The target is a cadherin-like domain-containing protein from Vibrio, and the sequence shown may be a single domain of it. Its binding site spreads over strands and neighboring loops, mixing acidic and polar side chains with small hydrophobic ones.

Target sequence: SGDLAYSIDEDGSIRLSQEQLLSQASDVEGDDLTASGLTVGGDATVTQNDDGSFTITPDENFNGDIDISFDISDGSNTVQASADLTVNP

The binder is an antibody Fv, with residues numbered sequentially along each chain.

Starting VH and VL: VH: QVQLVQSGAEVKKPGASVKLSCKASGFAFRYFSMSWVRQAPGQGLEWMGEIDIALGTTNYAQKFQGRVTITADTSTSTAYMELSSLRSEDTAVYYCARLLIIFRRRGGYYSFYTLDSWGQGTLVTVSS VL: DIQMTQSPSSLSASVGDKVTITCHASQGIYGNLAWYQQKPGKAPKPLIYAASNLESGVPSRFSGGGSGADYTLTISSLQPEDFATYYCQQYYSSSSTFGQGTKVEIK

Co-folded model of the target and the binder:
């Protein structure tokens, strides 16, 4: 949920797997839940990869904090979750 | 290799229903959306609707609302489209396609989409 | 629904010509526009996403532009394999729509 935090260097990127995004839901197996609809609150691009992971690429020369929002769904019910990405100079 | 393989051609009478299948391979099906697009002979592309498999939600074009049902079976990685109350103007090639989400933000939240992989198409002929 | 109107509906051109196809949306769509190429008997092929970004493997003679409600697809020097029908598509709304298509024929 909202306690996930990640860090990368400026001009880098990060790939977030389903397992990583769902880690705050540790009482439920990953097969029951799906992370989707990942969006970011900073200057960055998000790409959905063939394996269901997401790549976040901050804009060139950006540093600072990026808020990550996504949905956790069991196919019927959806809750919104969040994470923080820090881009270091 | 992303691949979408569709069921074979169908011939139907007016008033019948048709259910088409689209079997996916080469990607993690349950995390994506699948769209259905049709093309009548000599005509352009017409978006019918889509299913967000991860959220379990559907969106349909207003023209098809009430006649189209799009579903997915994650155990077989297969999407389905069922069209009821068929008419002669429903004669078309029906395509499934994978919706790829590419998110880009500038000052707000925006998602960009493309139909990046298409099935081979299924001809449905509706005639008396 | 957001109506997408392409212009022209068809055109005849020679190899080497510059071709420009326009797509007008009934409202602003903020770059949520894709272009597709379709040859007879084949499924459409993605060319451009987000108005101006080339899909992988698409030759650099293809380019996209525009903003707001008005978008263009340009082929800078038409090649024999480019004779096809081209479609724009908006994904700004939850109910996506295609333009009616532009057929590019050999002169």
């Amino acid at each position: 949920s909202g306690d996930l935090a990640y860090s990368i260097d400026e001009d880098g990127s990060i790939r977030l797997s389903q397992e990583q995004l769902l880690s705050q839901a540790s009482d439920v197996e990953g097969d029951d839940l799906t992370a989707s609809g990942l969006t970011v609150g900073g200057d960055a691009t998000v790409t959905q990869n063939d394996d269901g992971s997401f790549t976040i690429t901050p804009d060139e020369n950006f540093n600072g904090d990026i808020d990550i929002s996504f949905d956790i769904s069991d196919g019927s019910n959806t809750v919104q979750a969040s994470a923080d990405l820090t881009v270091n100079p | 290799q992303v691949q979408l393989v569709q069921s074979g051609a169908e011939v139907k009478k007016p008033g019948a229903s048709v259910k088409l299948s689209c079997k996916a391979s080469g990607f993690a099906f349950r995390y994506f959306s699948m769209s259905w697009v049709r093309q009548a002979p000599g005509q352009g592309l017409e978006w019918m609707g889509e299913i967000d498999i991860a959220l379990g939600t559907t969106n349909y074009a207003q023209k098809f609302q009430g006649r189209v049902t799009i579903t997915a079976d994650t155990s077989t990685s297969t999407a389905y489209m069922e069209l009821s109350s068929l008419r002669s103007e429903d004669t078309a090639v029906y395509y499934c396609a994978r919706l790829l989400i590419i998110f880009r933000r500038r000052g707000g939240y925006y998602s960009f989409y493309t139909l990046d992989s298409w099935g081979q198409g299924t001809l449905v002929t509706v005639s008396s | 629904d957001i109506q997408m109107t392409q212009s022209p509906s068809s055109l005849s051109a020679s190899v080497g010509d510059k071709v420009t196809i326009t797509c007008h949306a009934s409202q602003g769509i903020y770059g949520n526009l894709a272009w597709y190429q379709q040859k007879p008997g084949k499924a459409p092929k993605p060319l451009i996403y987000a108005a101006s970004n080339l899909e992988s493997g698409v030759p650099s003679r293809f380019s996209g532009g525009g903003s707001g409600a008005d978008y263009t697809l340009t082929i800078s020097s038409l090649q024999p394999e480019d004779f096809a029908t081209y479609y724009c598509q908006q994904y700004y709304s939850s109910s996506s729509t295609f333009g009616q298509g532009t057929k590019v024929e050999i002169k």

All structures and effects described here are computed predictions, untested by experiment. Each candidate is compared with its parent, the best design up to that point.

What happens when VH Y31N and L100F are made together? The candidate ranks far worse. In the parent, VH Y31 in CDR-H1 rests against target Q18, T34 and G52 and makes a backbone hydrogen bond to Q48, while VH L100 in CDR-H3 only grazes Q48. The mutant has no reliable pose, and either the lost ring or the added bulk could be responsible.

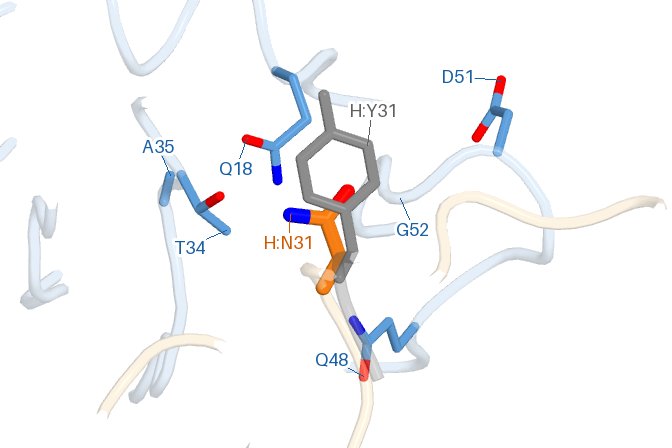
VH Y31N beside target Q18, T34, Q48 and G52, with the old side chain gray, the new one orange and target residues blue. Dashes in these pictures mark polar contacts in a single prediction; the discussion ignores those that don't recur across predictions.

How does VH F32N fare? It is predicted to destabilize the complex severely. VH F32, also in CDR-H1, lies against target Q48 and D50, and with asparagine there the model finds no dependable binding arrangement. A small polar amide probably cannot replace the ring's broad surface.

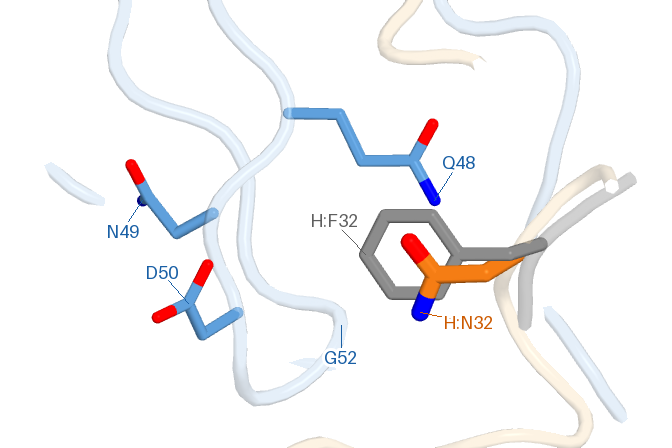
VH F32N with target Q48, N49, D50 and G52.

What about VH Y31K with R106S? This pair is expected to hurt badly. It removes both the tyrosine's ring and the salt bridge from VH R106 in CDR-H3 to target D59, and the pose becomes uncertain. Lysine might seem suited to an acidic target, but its own effect cannot be separated from that of the serine.

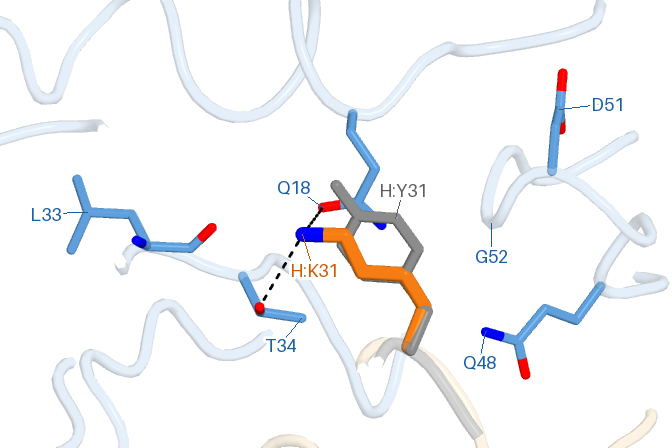
VH Y31K with target Q18, T34, Q48 and G52.

What does VH G56R do in CDR-H2? It ranks better and becomes the parent. Glycine scarcely reaches target G75, whereas arginine settles against it. The long side chain probably covers surface that was left open, and no salt bridge is seen for it.

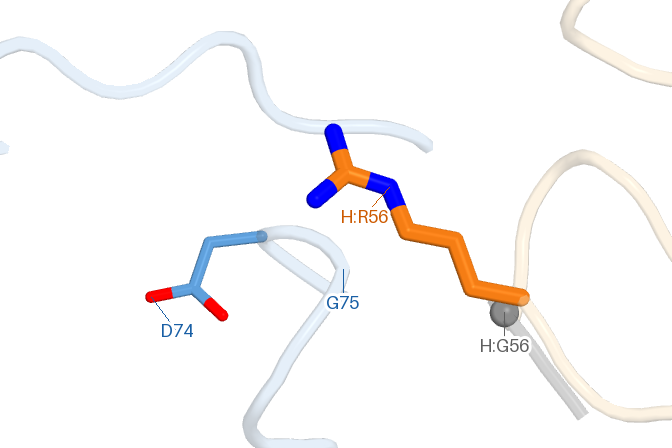
VH G56R with target D74 and G75.

How does the new parent respond to VH F32Q? The candidate ranks much worse. The ring's contacts with target Q48 and D50 give way to an unreliable pose. Glutamine is longer than asparagine, so extra reach apparently does not make an amide a substitute for phenylalanine.

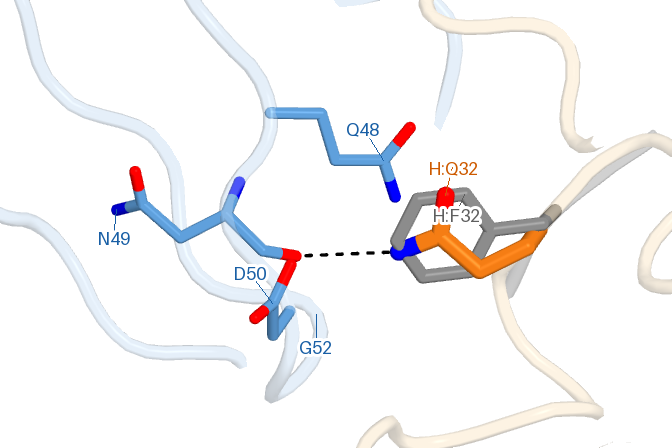
VH F32Q with target Q48, N49, D50 and G52.

What is the effect of VH I101N in CDR-H3? It is predicted to stabilize the complex and is carried forward. Both isoleucine and asparagine merely brush target V46 and Q48. Meanwhile, VH R105 loses its packing and hydrogen bond with target G41 and its backbone hydrogen bond with A44. These contacts do not explain the gain.

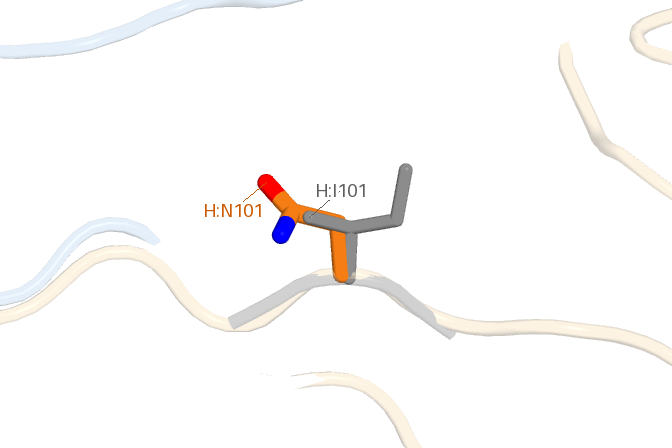
VH I101N, with no target residue near enough to be drawn.

And VH L100V, next door? It ranks about level with the parent, which stays. Neither leucine nor valine keeps a steady contact with the target, so shortening this side chain plausibly leaves the interface undisturbed.

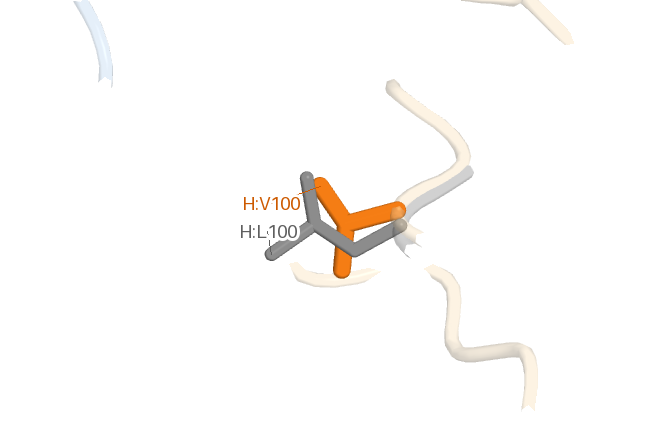
VH L100V, with no target residue within drawing range.

What comes of combining VH A54S and R105G? The pair is expected to help, and both mutations enter the parent. In CDR-H2, alanine only skims target T34, S36 and S73, while serine hydrogen-bonds to T34 and S36, a natural match among hydroxyl-bearing residues. In CDR-H3, VH R105 had little contact left with target D43 and A44, and glycine restores the backbone hydrogen bond to A44.

Nearby, VH R106 gains packing and a salt bridge with target D43, and VH Y109 gains contact with target V40. Glycine may let the loop settle more closely, but the credit cannot be assigned to either mutation alone.

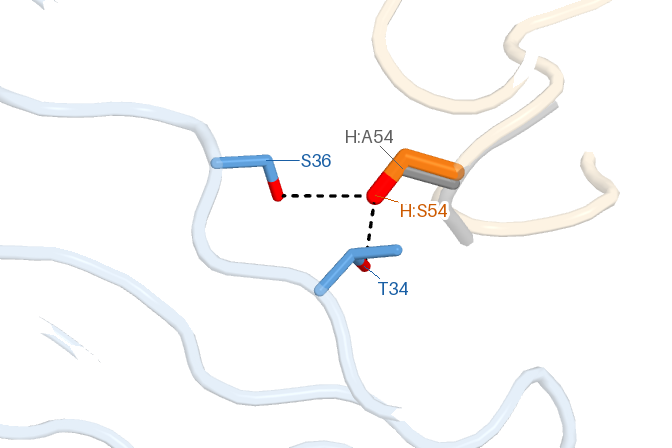
VH A54S with target T34 and S36.

How do VH R106T and Y109D compare with that parent? No clear change is predicted, and neither is kept. The arginine's salt bridges to target D43 and D59 become threonine hydrogen bonds to the D43 backbone and to D59. The tyrosine lay along target T39, V40 and G41, whereas aspartate hardly meets V40 and G42. The new hydrogen bonds may offset some of the loss, or these contacts may contribute less than they appear to.

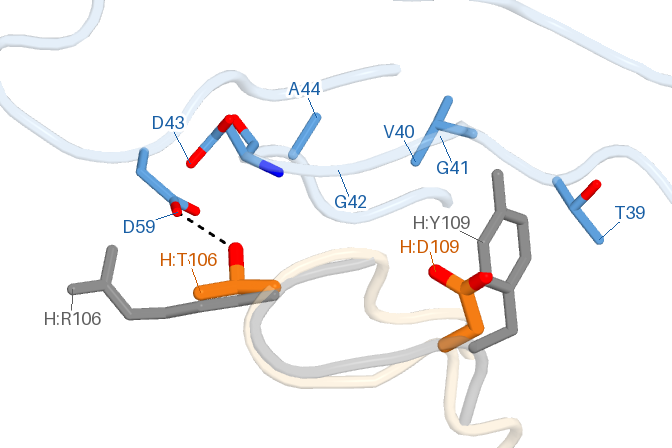
VH R106T and Y109D with target T39 through A44 and D59.

What if VH R106T is paired with F103T? This candidate ranks worse. VH F103 in CDR-H3 nestles against target T39, V40 and V46. Threonine loses that packing, though it keeps the backbone hydrogen bond with V46 and adds a hydrogen bond to the L38 backbone. VH T106 trades the arginine's salt bridges for a backbone hydrogen bond with target V40, and VH R104 gains a hydrogen bond to target T45. The added polar contacts apparently cannot repay the losses, though neither mutation is isolated here.

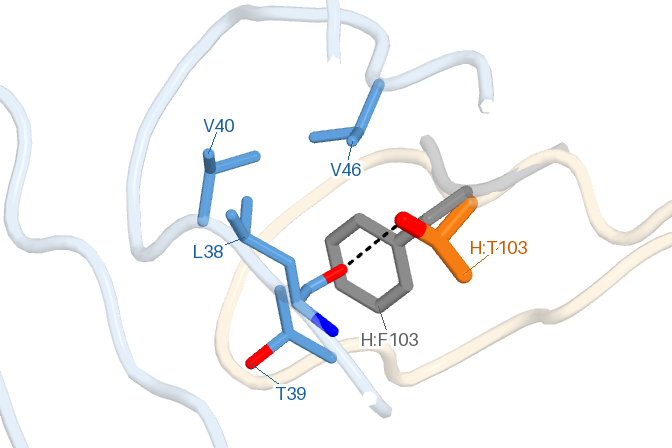
VH F103T with target L38, T39, V40 and V46.

Where do VH Y31D and F32P lead? Together they are predicted to destabilize the complex greatly. The parent's neighboring rings cover target Q18, T34, G52, Q48 and D50, and the mutant yields no trustworthy pose. Aspartate brings negative charge toward an acidic loop and proline restricts the backbone, so either could add to the cost of losing the rings.

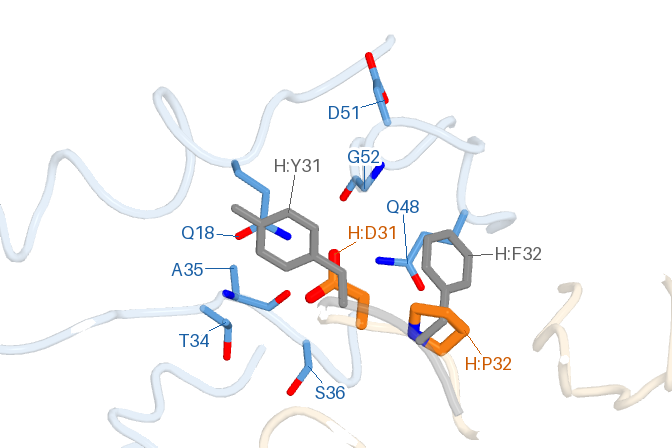
VH Y31D and F32P laid onto the parent's pose, with target Q18, T34, Q48, D51 and G52.

What does VH F32Y do? It is expected to hurt a great deal. Tyrosine still lies against target Q48 and D50 and adds hydrogen bonds to the backbone of N49 and D50, while VH Y109 loses its packing with target V40. The contacts do not account for so large a drop. With the amide results, it suggests that this spot needs phenylalanine's particular shape and lack of polar groups.

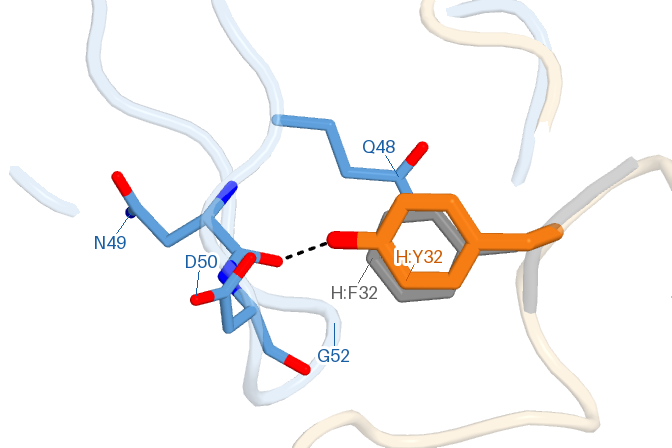
VH F32Y with target Q48, N49, D50 and G52.

How about VH R30K in CDR-H1? The ranking is essentially unchanged, so arginine stays. It leans on target D32, forms a salt bridge with it and hydrogen-bonds to the D32 and L33 backbone. Lysine makes only glancing contact with D32 and T34. The arginine's contacts may therefore add little, although keeping a positive charge could soften their loss.

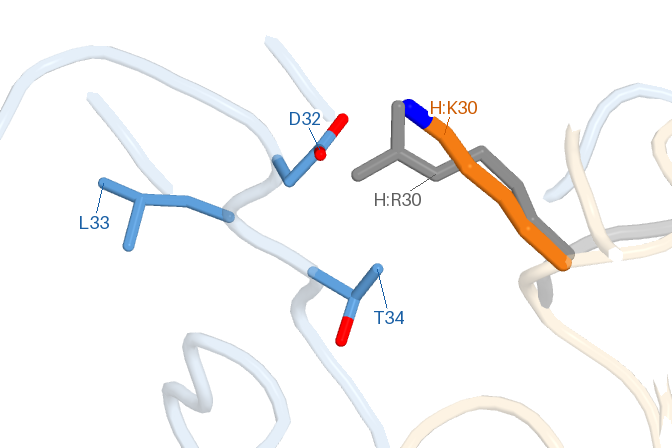
VH R30K with target D32, L33 and T34.

What follows from VH A28T in the same loop? The mutation is predicted to destabilize the complex. Like alanine, threonine makes a backbone hydrogen bond with target D50 and rests on D51. VH Y31 gains contact with D51, but VH R30 loses its hydrogen bond to the target D32 backbone and VH Y109 its packing with target V40. The branched side chain may nudge the binder into a poorer fit.

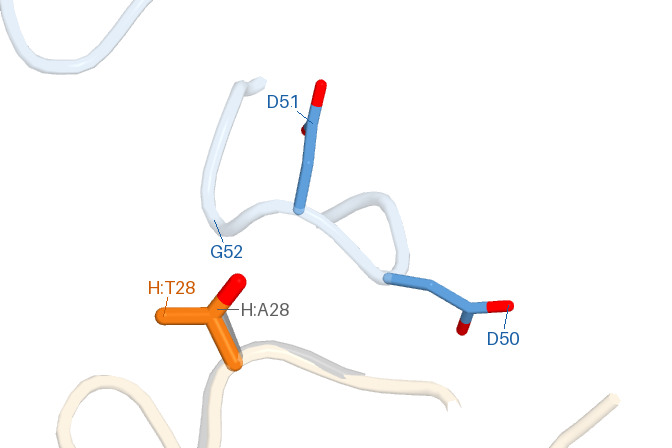
VH A28T with target D50, D51 and G52.

How does VH F103L perform? It ranks far below the parent. Leucine retains contact with target T39 and the backbone hydrogen bond with V46, but no longer packs against V40 or V46. VH I102 also loses its packing with target T47. Being hydrophobic is apparently not enough, and the flat ring may be needed to span both valines.

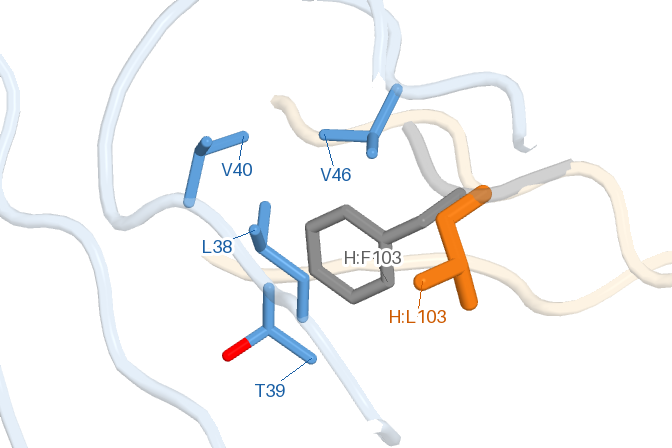
VH F103L with target L38, T39, V40 and V46.

And VH F103R? Arginine is expected to hurt. It lies against target G37 and T39 and keeps the V46 backbone hydrogen bond, but gives up packing with the valines, as threonine and leucine did. VH R106 loses its salt bridge to target D59, and VH Y109 its packing with target V40 and G41. The uncovered valines are a likely cause, though the contacts leave unclear why leucine fares even worse.

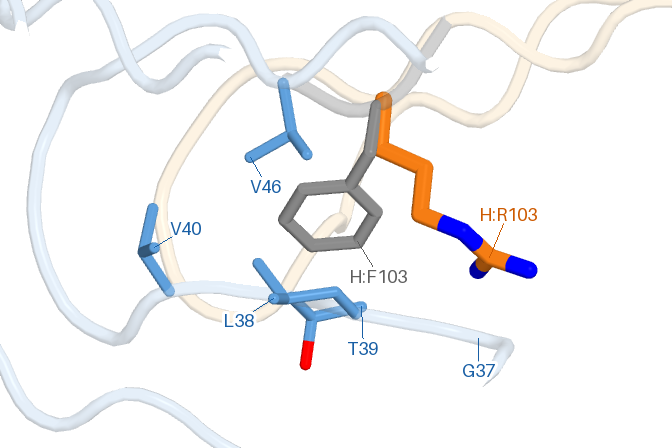
VH F103R with target G37, L38, T39, V40 and V46.

The best design overall carries VH A54S, G56R, I101N and R105G, with VL unchanged. It ranks far better than the starting design, and its interface is predicted with confidence.

Final VH and VL: VH: QVQLVQSGAEVKKPGASVKLSCKASGFAFRYFSMSWVRQAPGQGLEWMGEIDISLRTTNYAQKFQGRVTITADTSTSTAYMELSSLRSEDTAVYYCARLLNIFRGRGGYYSFYTLDSWGQGTLVTVSS VL: DIQMTQSPSSLSASVGDKVTITCHASQGIYGNLAWYQQKPGKAPKPLIYAASNLESGVPSRFSGGGSGADYTLTISSLQPEDFATYYCQQYYSSSSTFGQGTKVEIK

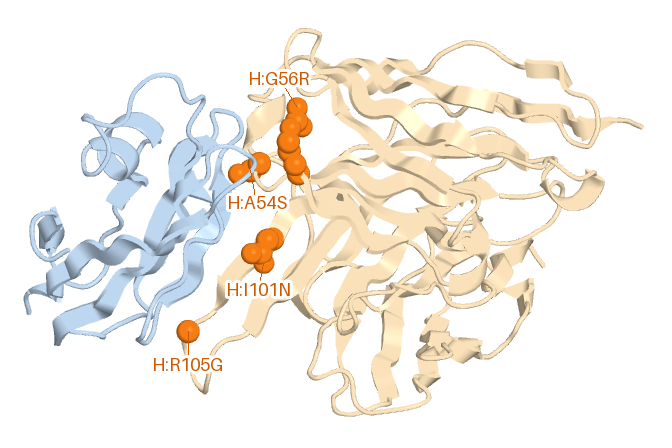
The whole final complex, with the target pale blue, the binder pale orange and side chains that differ from the start shown as orange spheres.

What does this target want from a binder? The predictions favor phenylalanine at VH 32 against target Q48 and D50, and at VH 103 across target T39, V40 and V46. They favor small alanine at VH 28 beside the target's D50 loop, which VH F27 and R98 also engage in the model, though neither was varied. Tyrosine at VH 31 looks worth keeping, but it was only replaced alongside other mutations.

Around these anchors, the predictions favor arginine at VH 56 over target G75, asparagine at VH 101, and the combination of serine at VH 54, facing target T34 and S36, with glycine at VH 105, beside target A44. There appears to be some latitude at VH 30 and 100, and at VH 106 and 109 changed together. The changes to avoid are replacing either anchoring phenylalanine, even with a close relative, and enlarging VH 28 to threonine. Extra hydrogen bonds alone do not ensure a better predicted complex.